Interviewer: A lysine juts from a helix of the target, tRNA 2-thiouridine synthesizing protein A from Hyphomicrobiales, and the starting antibody Fv meets it with backbone hydrogen bonds.

The target sequence is: MAVKRRMAALLPVAGQGAYDTGMKTIPLDLRGLKCPLPVLRVRKALGEAAAGSLLVVECTDPLTSIDLPNLIRETGDAIESRPGEGPVLVFHIRKTASADPREPTP

The starting Fv, numbered sequentially along each chain, is: VH: QVQLKESGPGLVQPSQTLSLTCTVSGFSLTDYKVNWVRQATGRGLEWMGGVNVEDYANYNSALKSRLTITRDTSKSQVFLKMHSLQSEDTATYYCAREESDGDGNSRGMDAWGQGTTVTVSS VL: DIQMTQSPASLSASLGETVTIECRASEDIDNELAWYQQKPGKSPQLLIYNADNLATGVPSRFSGSGSGTQYSLKINSLQSEDVASYFCQHDLPFPYTFGGGTKLELK

Computed backbone of the complex, before any changes:
């Protein structure tokens, strides 16, 4: 069963004035998806996201606790928060400028 | 109506840089992604890359070291620049728009240019 | 990168026959698959998106199906204007990739 997710939904960010640039939050609901789909969906979202964006990724496949950190190590982005305990695994992934070798200019 | 048209040199020498322009009409670049796809004579289609509505580009892994895709929304133009051309780059080059639905899923490349043929020879 | 394998590479069929073209992805692409038709000397045209949605203006004799890694394009009641090459393409992660194509000819 395919689960369709919003890729471009950005929440308004109560910013800190001059630091608001790149502080976009991109929610990804990947609950119910199993390997390899969570990784593929996150990879797509990172390819679309501006540097400084924050992906808030919700997963239920326990393999994501291995697969997503491995993906992020490969891409050079950052995991700012890893899941704790519970049936829903939540990752906070920051799109970095250094992880996007083909996206050097804002 | 919706149109895309590729333009650029038809003949280039090896090691030179290819510059192509895709001029669009009937839609806004602020609403649609644009991709570049090429096809060598008698061969299949190869996605080269594309640029999204926020000016971020993605590239074919094999081409990314020498390929740049940009756009100028005020001129309704998308550009392809590719360095270090070789004979294997001889192909017809298409630009095509890509629509996403309200959930962000692609609805495919629903409008294509006529293509422009580029020959790389000494 | 996800590889798309198309079969057969070429196909001959008679008018009125039903033909099926297969496309296999190297990983689960969750129905993020499009089919394109390219008539001789022309640009590609979108037939199917999201595995089974008919693009605007495409005759209902075309249909798509599949899930996971295996997808099919079906042409019922083959017409002479269906002589073309057909390509599948995934649009899940970047980079996008096309299948190698299937050339359809009349017997």
């Amino acid at each position: 069963m395919a689960v369709k997710r919003r890729m471009a939904a950005l929440l308004p960010v109560a910013g800190q004035g001059a630091y608001d640039t790149g502080m976009k939050t991109i929610p990804l609901d990947l609950r119910g998806l199993k390997c390899p789909l969570p990784v593929l969906r996150v990879r797509k979202a990172l390819g679309e996201a501006a540097a400084g964006s924050l992906l808030v990724v919700e997963c239920t496949d326990p393999l994501t606790s291995i697969d997503l950190p491995n993906l992020i190590r490969e891409t050079g982005d950052a995991i700012e928060s890893r899941p704790g305990e519970g049936p829903v695994l939540v990752f906070h992934i920051r799109k970095t400028a250094s992880a996007d070798p083909r996206e050097p200019t804002p | 109506q919706v149109q895309l048209k590729e333009s650029g040199p038809g003949l280039v020498q090896p090691s030179q840089t290819l510059s192509l322009t895709c001029t669009v009409s009937g839609f806004s670049l602020t609403d649609y992604k644009v991709n570049w796809v090429r096809q060598a004579t008698g061969r299949g289609l190869e996605w080269m890359g594309g640029v999204n509505v926020e000016d971020y580009a993605n590239y074919n892994s094999a081409l990314k070291s020498r390929l740049t895709i940009t756009r100028d929304t005020s001129k309704s133009q998308v550009f392809l620049k590719m360095h270090s051309l070789q004979s294997e780059d001889t192909a017809t080059y298409y630009c095509a728009r890509e629509e996403s639905d309200g959930d962000g899923n692609s609805r495919g490349m629903d409008a294509w240019g006529q293509g422009t043929t580029v020959t790389v020879s000494s | 990168d996800i590889q798309m394998t198309q079969s057969p590479a070429s196909l001959s069929a008679s008018l009125g026959e039903t033909v099926t073209i297969e496309c296999r992805a190297s990983e689960d692409i969750d129905n993020e698959l499009a089919w394109y038709q390219q008539k001789p000397g022309k640009s590609p045209q979108l037939l199917i998106y999201n595995a089974d949605n008919l693009a605007t203006g495409v005759p209902s004799r075309f249909s798509g199906s599949g899930s996971g890694t295996q997808y099919s394009l079906k042409i019922n009641s083959l017409q002479s204007e269906d002589v073309a090459s057909y390509f599948c393409q995934h649009d899940l992660p970047f980079p996008y990739t096309f299948g190698g194509g299937t050339k359809l000819e009349l017997k």

What surrounds that lysine?

Designer: It is Lys44, and it shares its helix with Leu37, Leu40, Arg41 and Glu48, a mix of greasy and charged side chains. Every structure and outcome here comes from computation, with nothing measured. Each variant is compared with the template, meaning the best design so far. Residues called heavy or light belong to the antibody, and the rest to the target.

Interviewer: Is predicted binding diminished in the variant with light Asp28 to Val?

Designer: Yes, diminished. Light Asp28, in CDR-L1, rests against Pro36 and Leu37. Valine might seem a natural partner for those nonpolar residues, yet the variant has no reliable pose, so contacts cannot explain the loss.

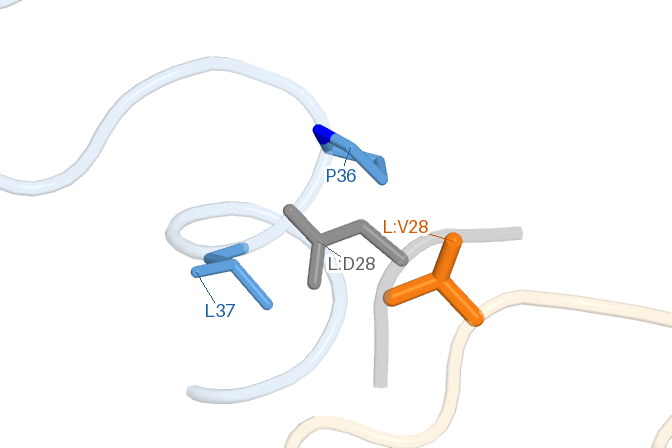
Light Asp28 to Val beside Pro36 and Leu37, with the old side chain gray, the new one orange and target residues blue. In every panel, a dashed line is a polar contact in that particular model; the description keeps to bonds found in a majority of the models.

Interviewer: Would heavy Asn58 to Tyr strengthen the modelled grip?

Designer: No, predicted binding stays roughly where it is. This CDR-H2 asparagine hydrogen-bonds to the backbone of Gly47. Tyrosine gives that up and leans on Glu48, while heavy Tyr56 gains packing and a hydrogen bond at Ala49. It looks like an even trade, and the template stands.

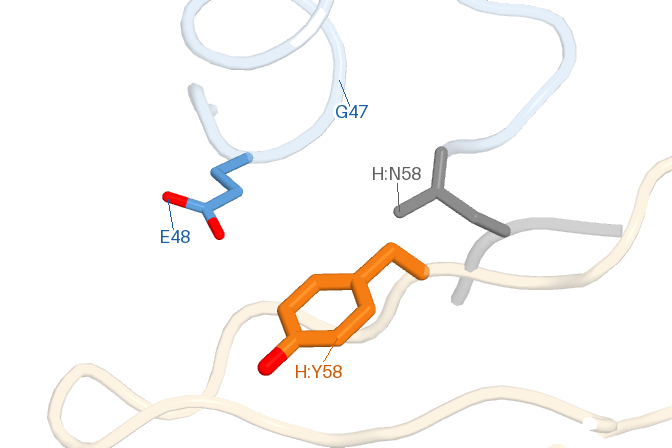
Heavy Asn58 to Tyr, with Gly47 and Glu48.

Interviewer: Tell me plainly whether light Glu32 to Leu, together with light Tyr96 to Met, helps or harms.

Designer: The pair harms predicted binding badly, leaving no trustworthy pose. Light Glu32 in CDR-L1 forms a salt bridge with Arg41, which leucine cannot do, and light Tyr96 in CDR-L3 only grazes Lys44. Either replacement, or both, could be responsible.

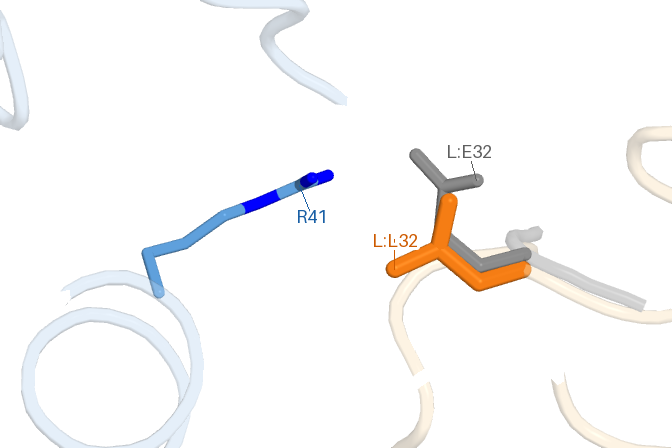
Light Glu32 to Leu near Arg41, with the variant laid onto the earlier design's pose.

Interviewer: Is heavy Gly102 to Pro better, worse or the same as the template?

Designer: About the same in the prediction. Neither residue holds a steady contact from this spot in CDR-H3. The pose shifts, but the loop apparently tolerates the stiffer proline without profiting from it, so glycine stays.

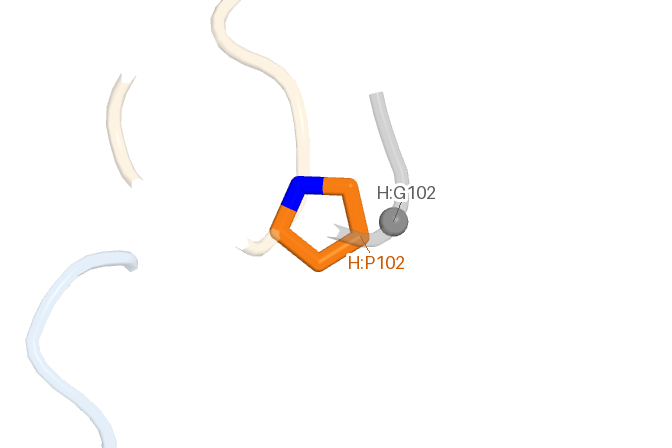
Heavy Gly102 to Pro, with no target residue near enough to draw.

Interviewer: Does computed binding fall with heavy Arg107 to Tyr plus light Ala55 to Glu?

Designer: No, it is enhanced, and this variant becomes the template. Heavy Arg107 in CDR-H3 has no lasting contact, whereas tyrosine lies against Lys4 and hydrogen-bonds to the backbone of Arg5. Light position 55, in CDR-L2, makes no steady contact before or after. The pose shifts, and Lys44 gains hydrogen bonds from heavy Gly104 and heavy Ser106, plus packing from light Tyr96. Removing a positive charge and adding a negative one plausibly suits the basic N-terminal stretch, though the credit cannot be divided.

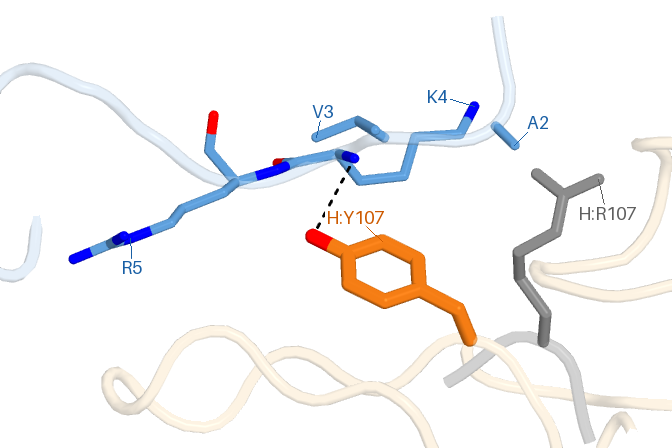
Heavy Arg107 to Tyr, with Ala2, Val3, Lys4 and Arg5.

Interviewer: Would light Glu32 to Gln tighten the hold on the target?

Designer: No, the predicted hold hardly changes, and glutamate stays. Glutamine loses the salt bridge but still lies along Arg41, and heavy Glu99 picks up a hydrogen bond to the backbone of Lys4. The charge seems dispensable when a polar side chain of equal length takes its place.

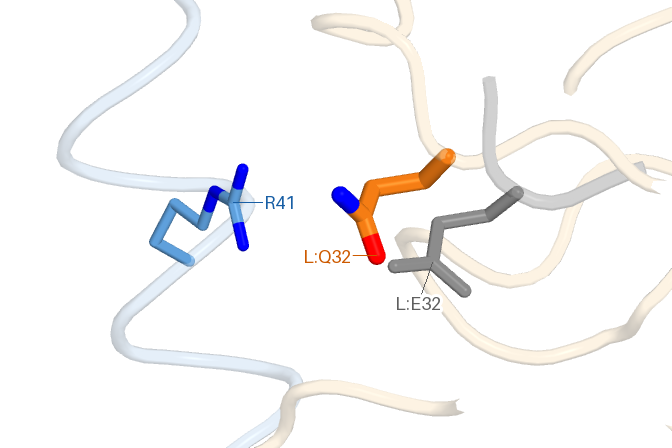
Light Glu32 to Gln, beside Arg41.

Interviewer: Does light Leu92 to Ile help or harm?

Designer: It harms predicted binding. This CDR-L3 leucine nestles against Leu40 and Arg41 while its backbone hydrogen-bonds to Lys44. Isoleucine keeps the packing, but the pose moves and that bond disappears, and new contacts with Lys4 and Glu103 do not make up the difference. Branching next to the backbone may fit poorly here.

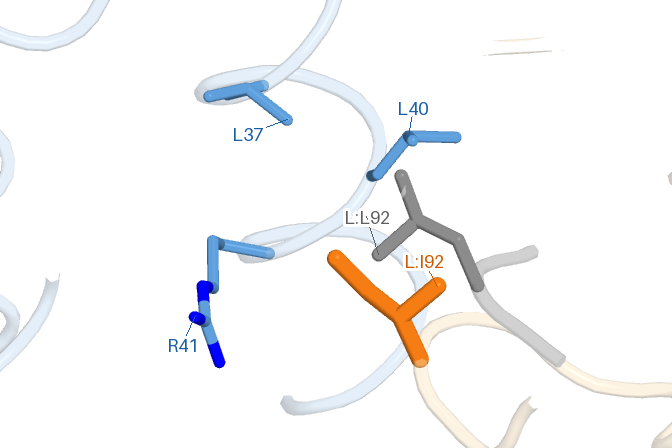
Light Leu92 to Ile, with Leu37, Leu40 and Arg41.

Interviewer: And light Leu92 to Val: better, worse or the same?

Designer: Far worse, by prediction, with no dependable pose. Valine branches early like isoleucine and is shorter too, so I infer that it shares the awkward shape while covering less of Leu40 and Arg41. Leucine stays.

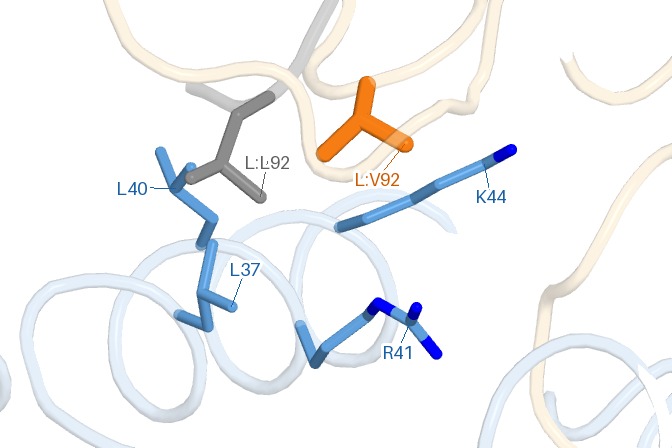
Light Leu92 to Val, with Leu37, Leu40, Arg41 and Lys44.

Interviewer: Is binding expected to diminish with light Asp28 to Trp?

Designer: Yes, severely. Aspartate touches Leu37 in the template, and with tryptophan no convincing pose emerges. Both a small and a large hydrophobic replacement fare poorly here, which suggests that the loop favors a small polar residue despite its greasy neighbor.

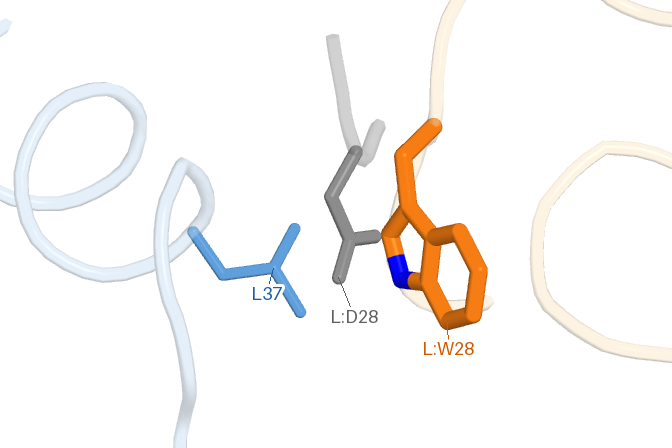
Light Asp28 to Trp, beside Leu37.

Interviewer: Would light Tyr49 to Asn strengthen the grip?

Designer: No, computed binding is about level. This framework tyrosine only brushes Lys4, and asparagine makes no steady contact. Meanwhile heavy Asn105, heavy Ser106 and light Glu32 gain contacts with Lys4, so that lysine seems to have other partners available. The template is unchanged.

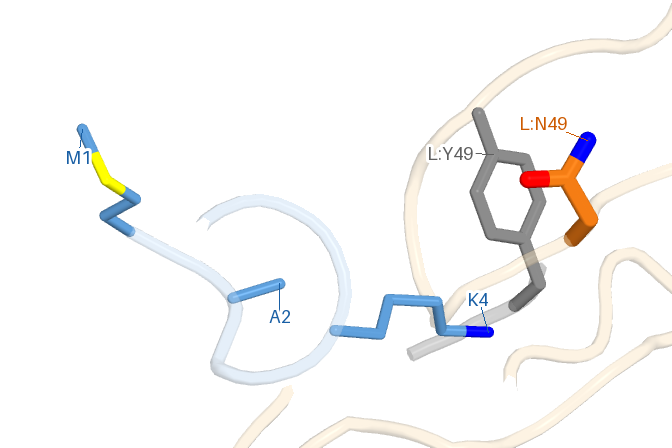
Light Tyr49 to Asn, with Met1, Ala2 and Lys4.

Interviewer: Plainly, does light Glu32 to Asn help or harm?

Designer: It harms, in the model. The salt bridge goes, the pose shifts, and asparagine scarcely reaches Arg41. Glutamine is also neutral but one carbon longer, and it is tolerated, so reach appears to matter more than charge at this position.

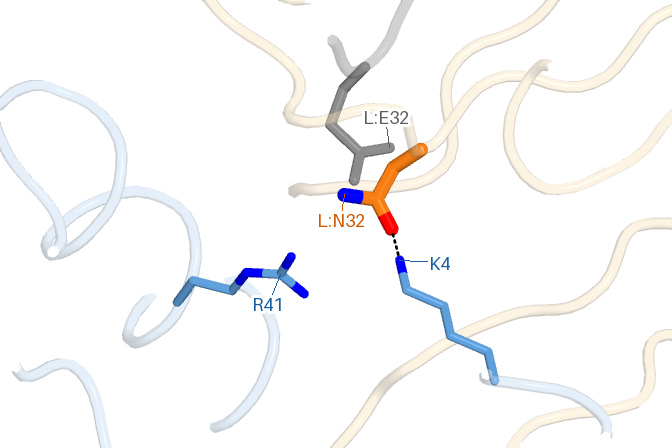
Light Glu32 to Asn, with Lys4 and Arg41.

Interviewer: How does heavy Gly102 to Arg with light Tyr96 to His compare with the template?

Designer: Worse for predicted binding. Heavy position 102 stays marginal, with glycine skimming Lys24 and Ile26 and arginine skimming only Ile26. Histidine loses the tyrosine's contact with Lys44. Light Leu92 and light Pro93 now press on that lysine, but its hydrogen bonds from heavy Ser106 and light Leu92 vanish. The disturbance around Lys44 is a plausible cause, though neither replacement is isolated.

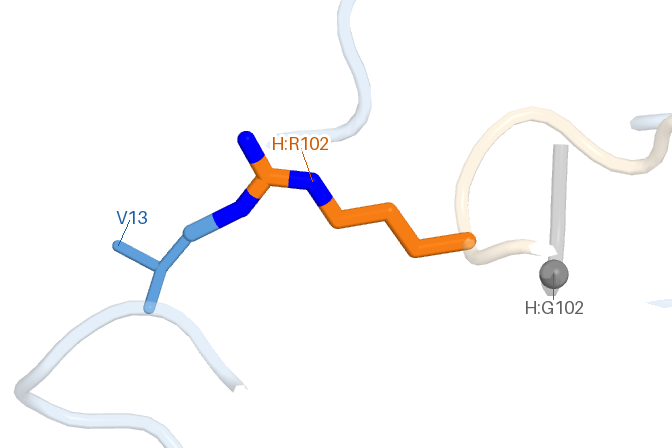
Heavy Gly102 to Arg near Val13, with the old binder laid onto the new pose.

Interviewer: Is modelled binding diminished by light Pro93 to Val?

Designer: No, it is greatly enhanced, and this is the new template. Both residues sit against Leu40 from CDR-L3, so the local contact explains little. The pose shifts: the backbone of heavy Gly104 gains a hydrogen bond to Glu48, and light Leu92 moves from Leu40 to Leu37. Heavy Asn52 and heavy Asn58 lose their bonds to the target backbone. Perhaps removing the proline ring lets the loop settle better while keeping a nonpolar group on Leu40.

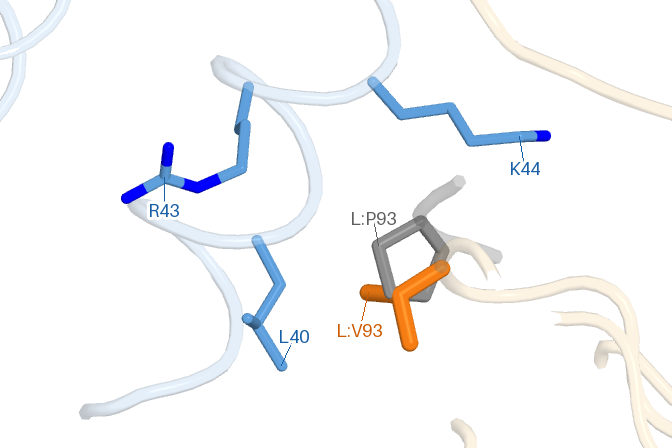
Light Pro93 to Val, with Leu40, Arg43 and Lys44.

Interviewer: Would heavy Gly104 to Phe improve the grip?

Designer: No, it is predicted to stay much the same, so glycine remains. Glycine binds Lys44 and Glu48 through its backbone, and phenylalanine exchanges those hydrogen bonds for packing against Ile26, Ala45, Glu48 and Ala49. Heavy Glu54 gains a salt bridge with Lys24, but light Val93 leaves Leu40, among other rearrangements. Gains and losses seem to cancel.

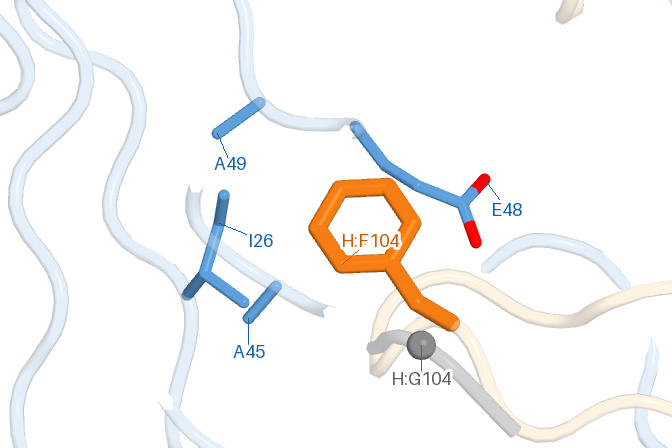
Heavy Gly104 to Phe, with Ile26, Ala45, Glu48 and Ala49, and the old binder laid onto the new pose.

Interviewer: Tell me whether heavy Tyr107 to Leu, combined with light Leu92 to Met, helps or harms.

Designer: It does great harm to predicted binding. Leucine at heavy 107 keeps none of the tyrosine's hold on Lys4 and Arg5. Methionine retains Arg41 but trades Leu37 for Leu40. In the shifted pose, heavy Gly104 loses its bonds to Lys44 and Glu48, although CDR-H2 regains some polar contacts. Releasing the N-terminal stretch may be costly, but the methionine could share the blame.

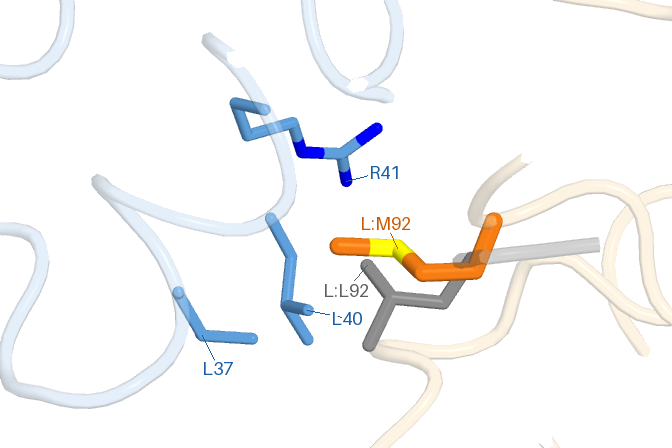
Light Leu92 to Met, with Leu37, Leu40 and Arg41.

Interviewer: Is heavy Tyr59 to Arg with light Asp91 to Lys better, worse or the same?

Designer: Worse, as computed. Heavy position 59, in CDR-H2, has no steady contact either way, and light position 91, in CDR-L3, keeps its backbone bond to Lys44. The pose moves, gaining contacts at Leu28 and Lys44 but parting heavy Gly104 from Glu48 and heavy Tyr107 from Lys4. Both replacements add positive charge, which probably suits this basic site poorly.

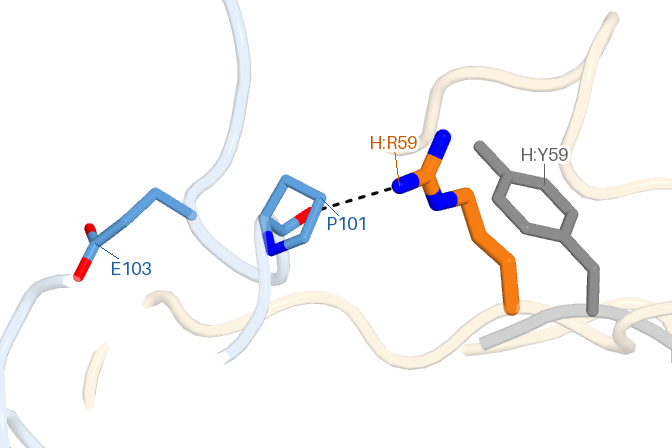
Heavy Tyr59 to Arg, with Pro101 and Glu103.

Interviewer: Does predicted binding drop with heavy Tyr56 to Ile?

Designer: No, it rises, and the variant takes over as the template. This CDR-H2 tyrosine leans on Asp100 and Pro101 in the target's tail, whereas isoleucine settles on Ala49 and Ala50. Heavy Asn52 and heavy Asn58 recover their bonds to the backbone of Glu48 and Gly47, heavy Glu54 pairs with Lys24, and heavy Lys33 no longer sits close to the like charge of Lys44. A compact hydrophobic group seems to seat the loop better at the helix end.

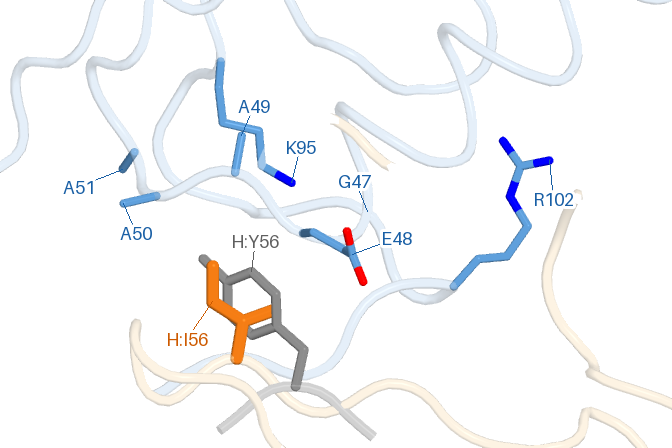
Heavy Tyr56 to Ile, with nearby residues including Gly47, Glu48, Ala49 and Ala50.

Interviewer: Would light Tyr49 to Phe together with light Phe94 to Tyr strengthen the grip?

Designer: No, expected binding stays about where it is, and the template stands. Light position 49 loses its contact with Lys4. Tyrosine at light 94, in CDR-L3, keeps the ring against Lys44 and Glu48 and adds a hydrogen bond to Glu48. The pose shifts, and the added bond brings no net gain in this pairing.

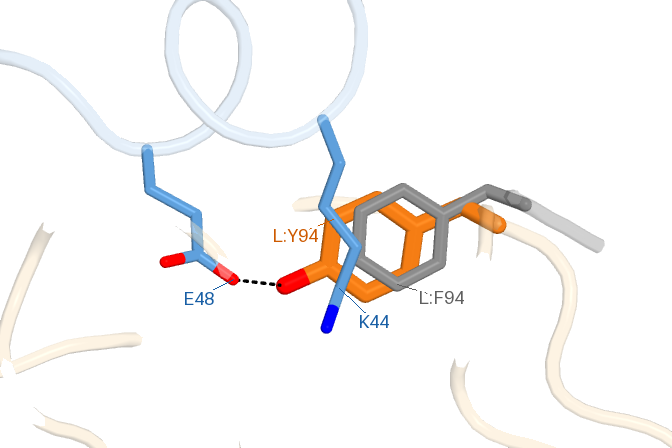
Light Phe94 to Tyr, with Lys44 and Glu48.

Interviewer: Which design comes out best overall?

Designer: The one carrying heavy Tyr56 to Ile, heavy Arg107 to Tyr, light Ala55 to Glu and light Pro93 to Val. It is predicted to bind far better than the start, with a confidently modelled interface in which light Glu55 now forms a salt bridge with Lys4.

Its sequence is: VH: QVQLKESGPGLVQPSQTLSLTCTVSGFSLTDYKVNWVRQATGRGLEWMGGVNVEDIANYNSALKSRLTITRDTSKSQVFLKMHSLQSEDTATYYCAREESDGDGNSYGMDAWGQGTTVTVSS VL: DIQMTQSPASLSASLGETVTIECRASEDIDNELAWYQQKPGKSPQLLIYNADNLETGVPSRFSGSGSGTQYSLKINSLQSEDVASYFCQHDLVFPYTFGGGTKLELK

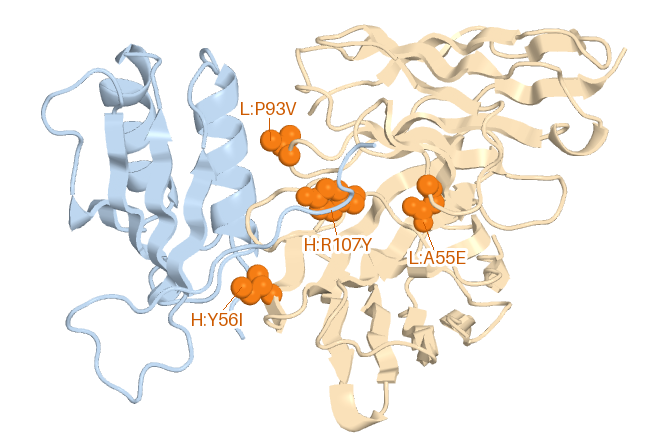
The whole final complex, with the target pale blue, the binder pale orange and side chains that differ from the start as orange spheres.

Interviewer: What does this target want from a binder?

Designer: The predictions favor surrounding Lys44 with backbone hydrogen bonds from light Asp91 and heavy Gly104, and with aromatic rings at light 94 and 96. The Leu37 and Leu40 patch suits leucine at light 92 and valine at light 93. Arg41 is met by light Asp30 and a long polar residue, glutamate or glutamine, at light 32.

At the helix end, they favor isoleucine at heavy 56 over Ala49 and Ala50, with heavy Lys33, heavy Asn52, heavy Glu54 and heavy Asn58 supplying polar contacts nearby. Lys4 and Arg5 suit tyrosine at heavy 107, accompanied by glutamates at heavy 99 and light 55.

They disfavor hydrophobic replacements at light 28, a shortened side chain at light 32 and early branching at light 92. Extra positive charge also looks unfavorable, though that evidence comes only from paired replacements.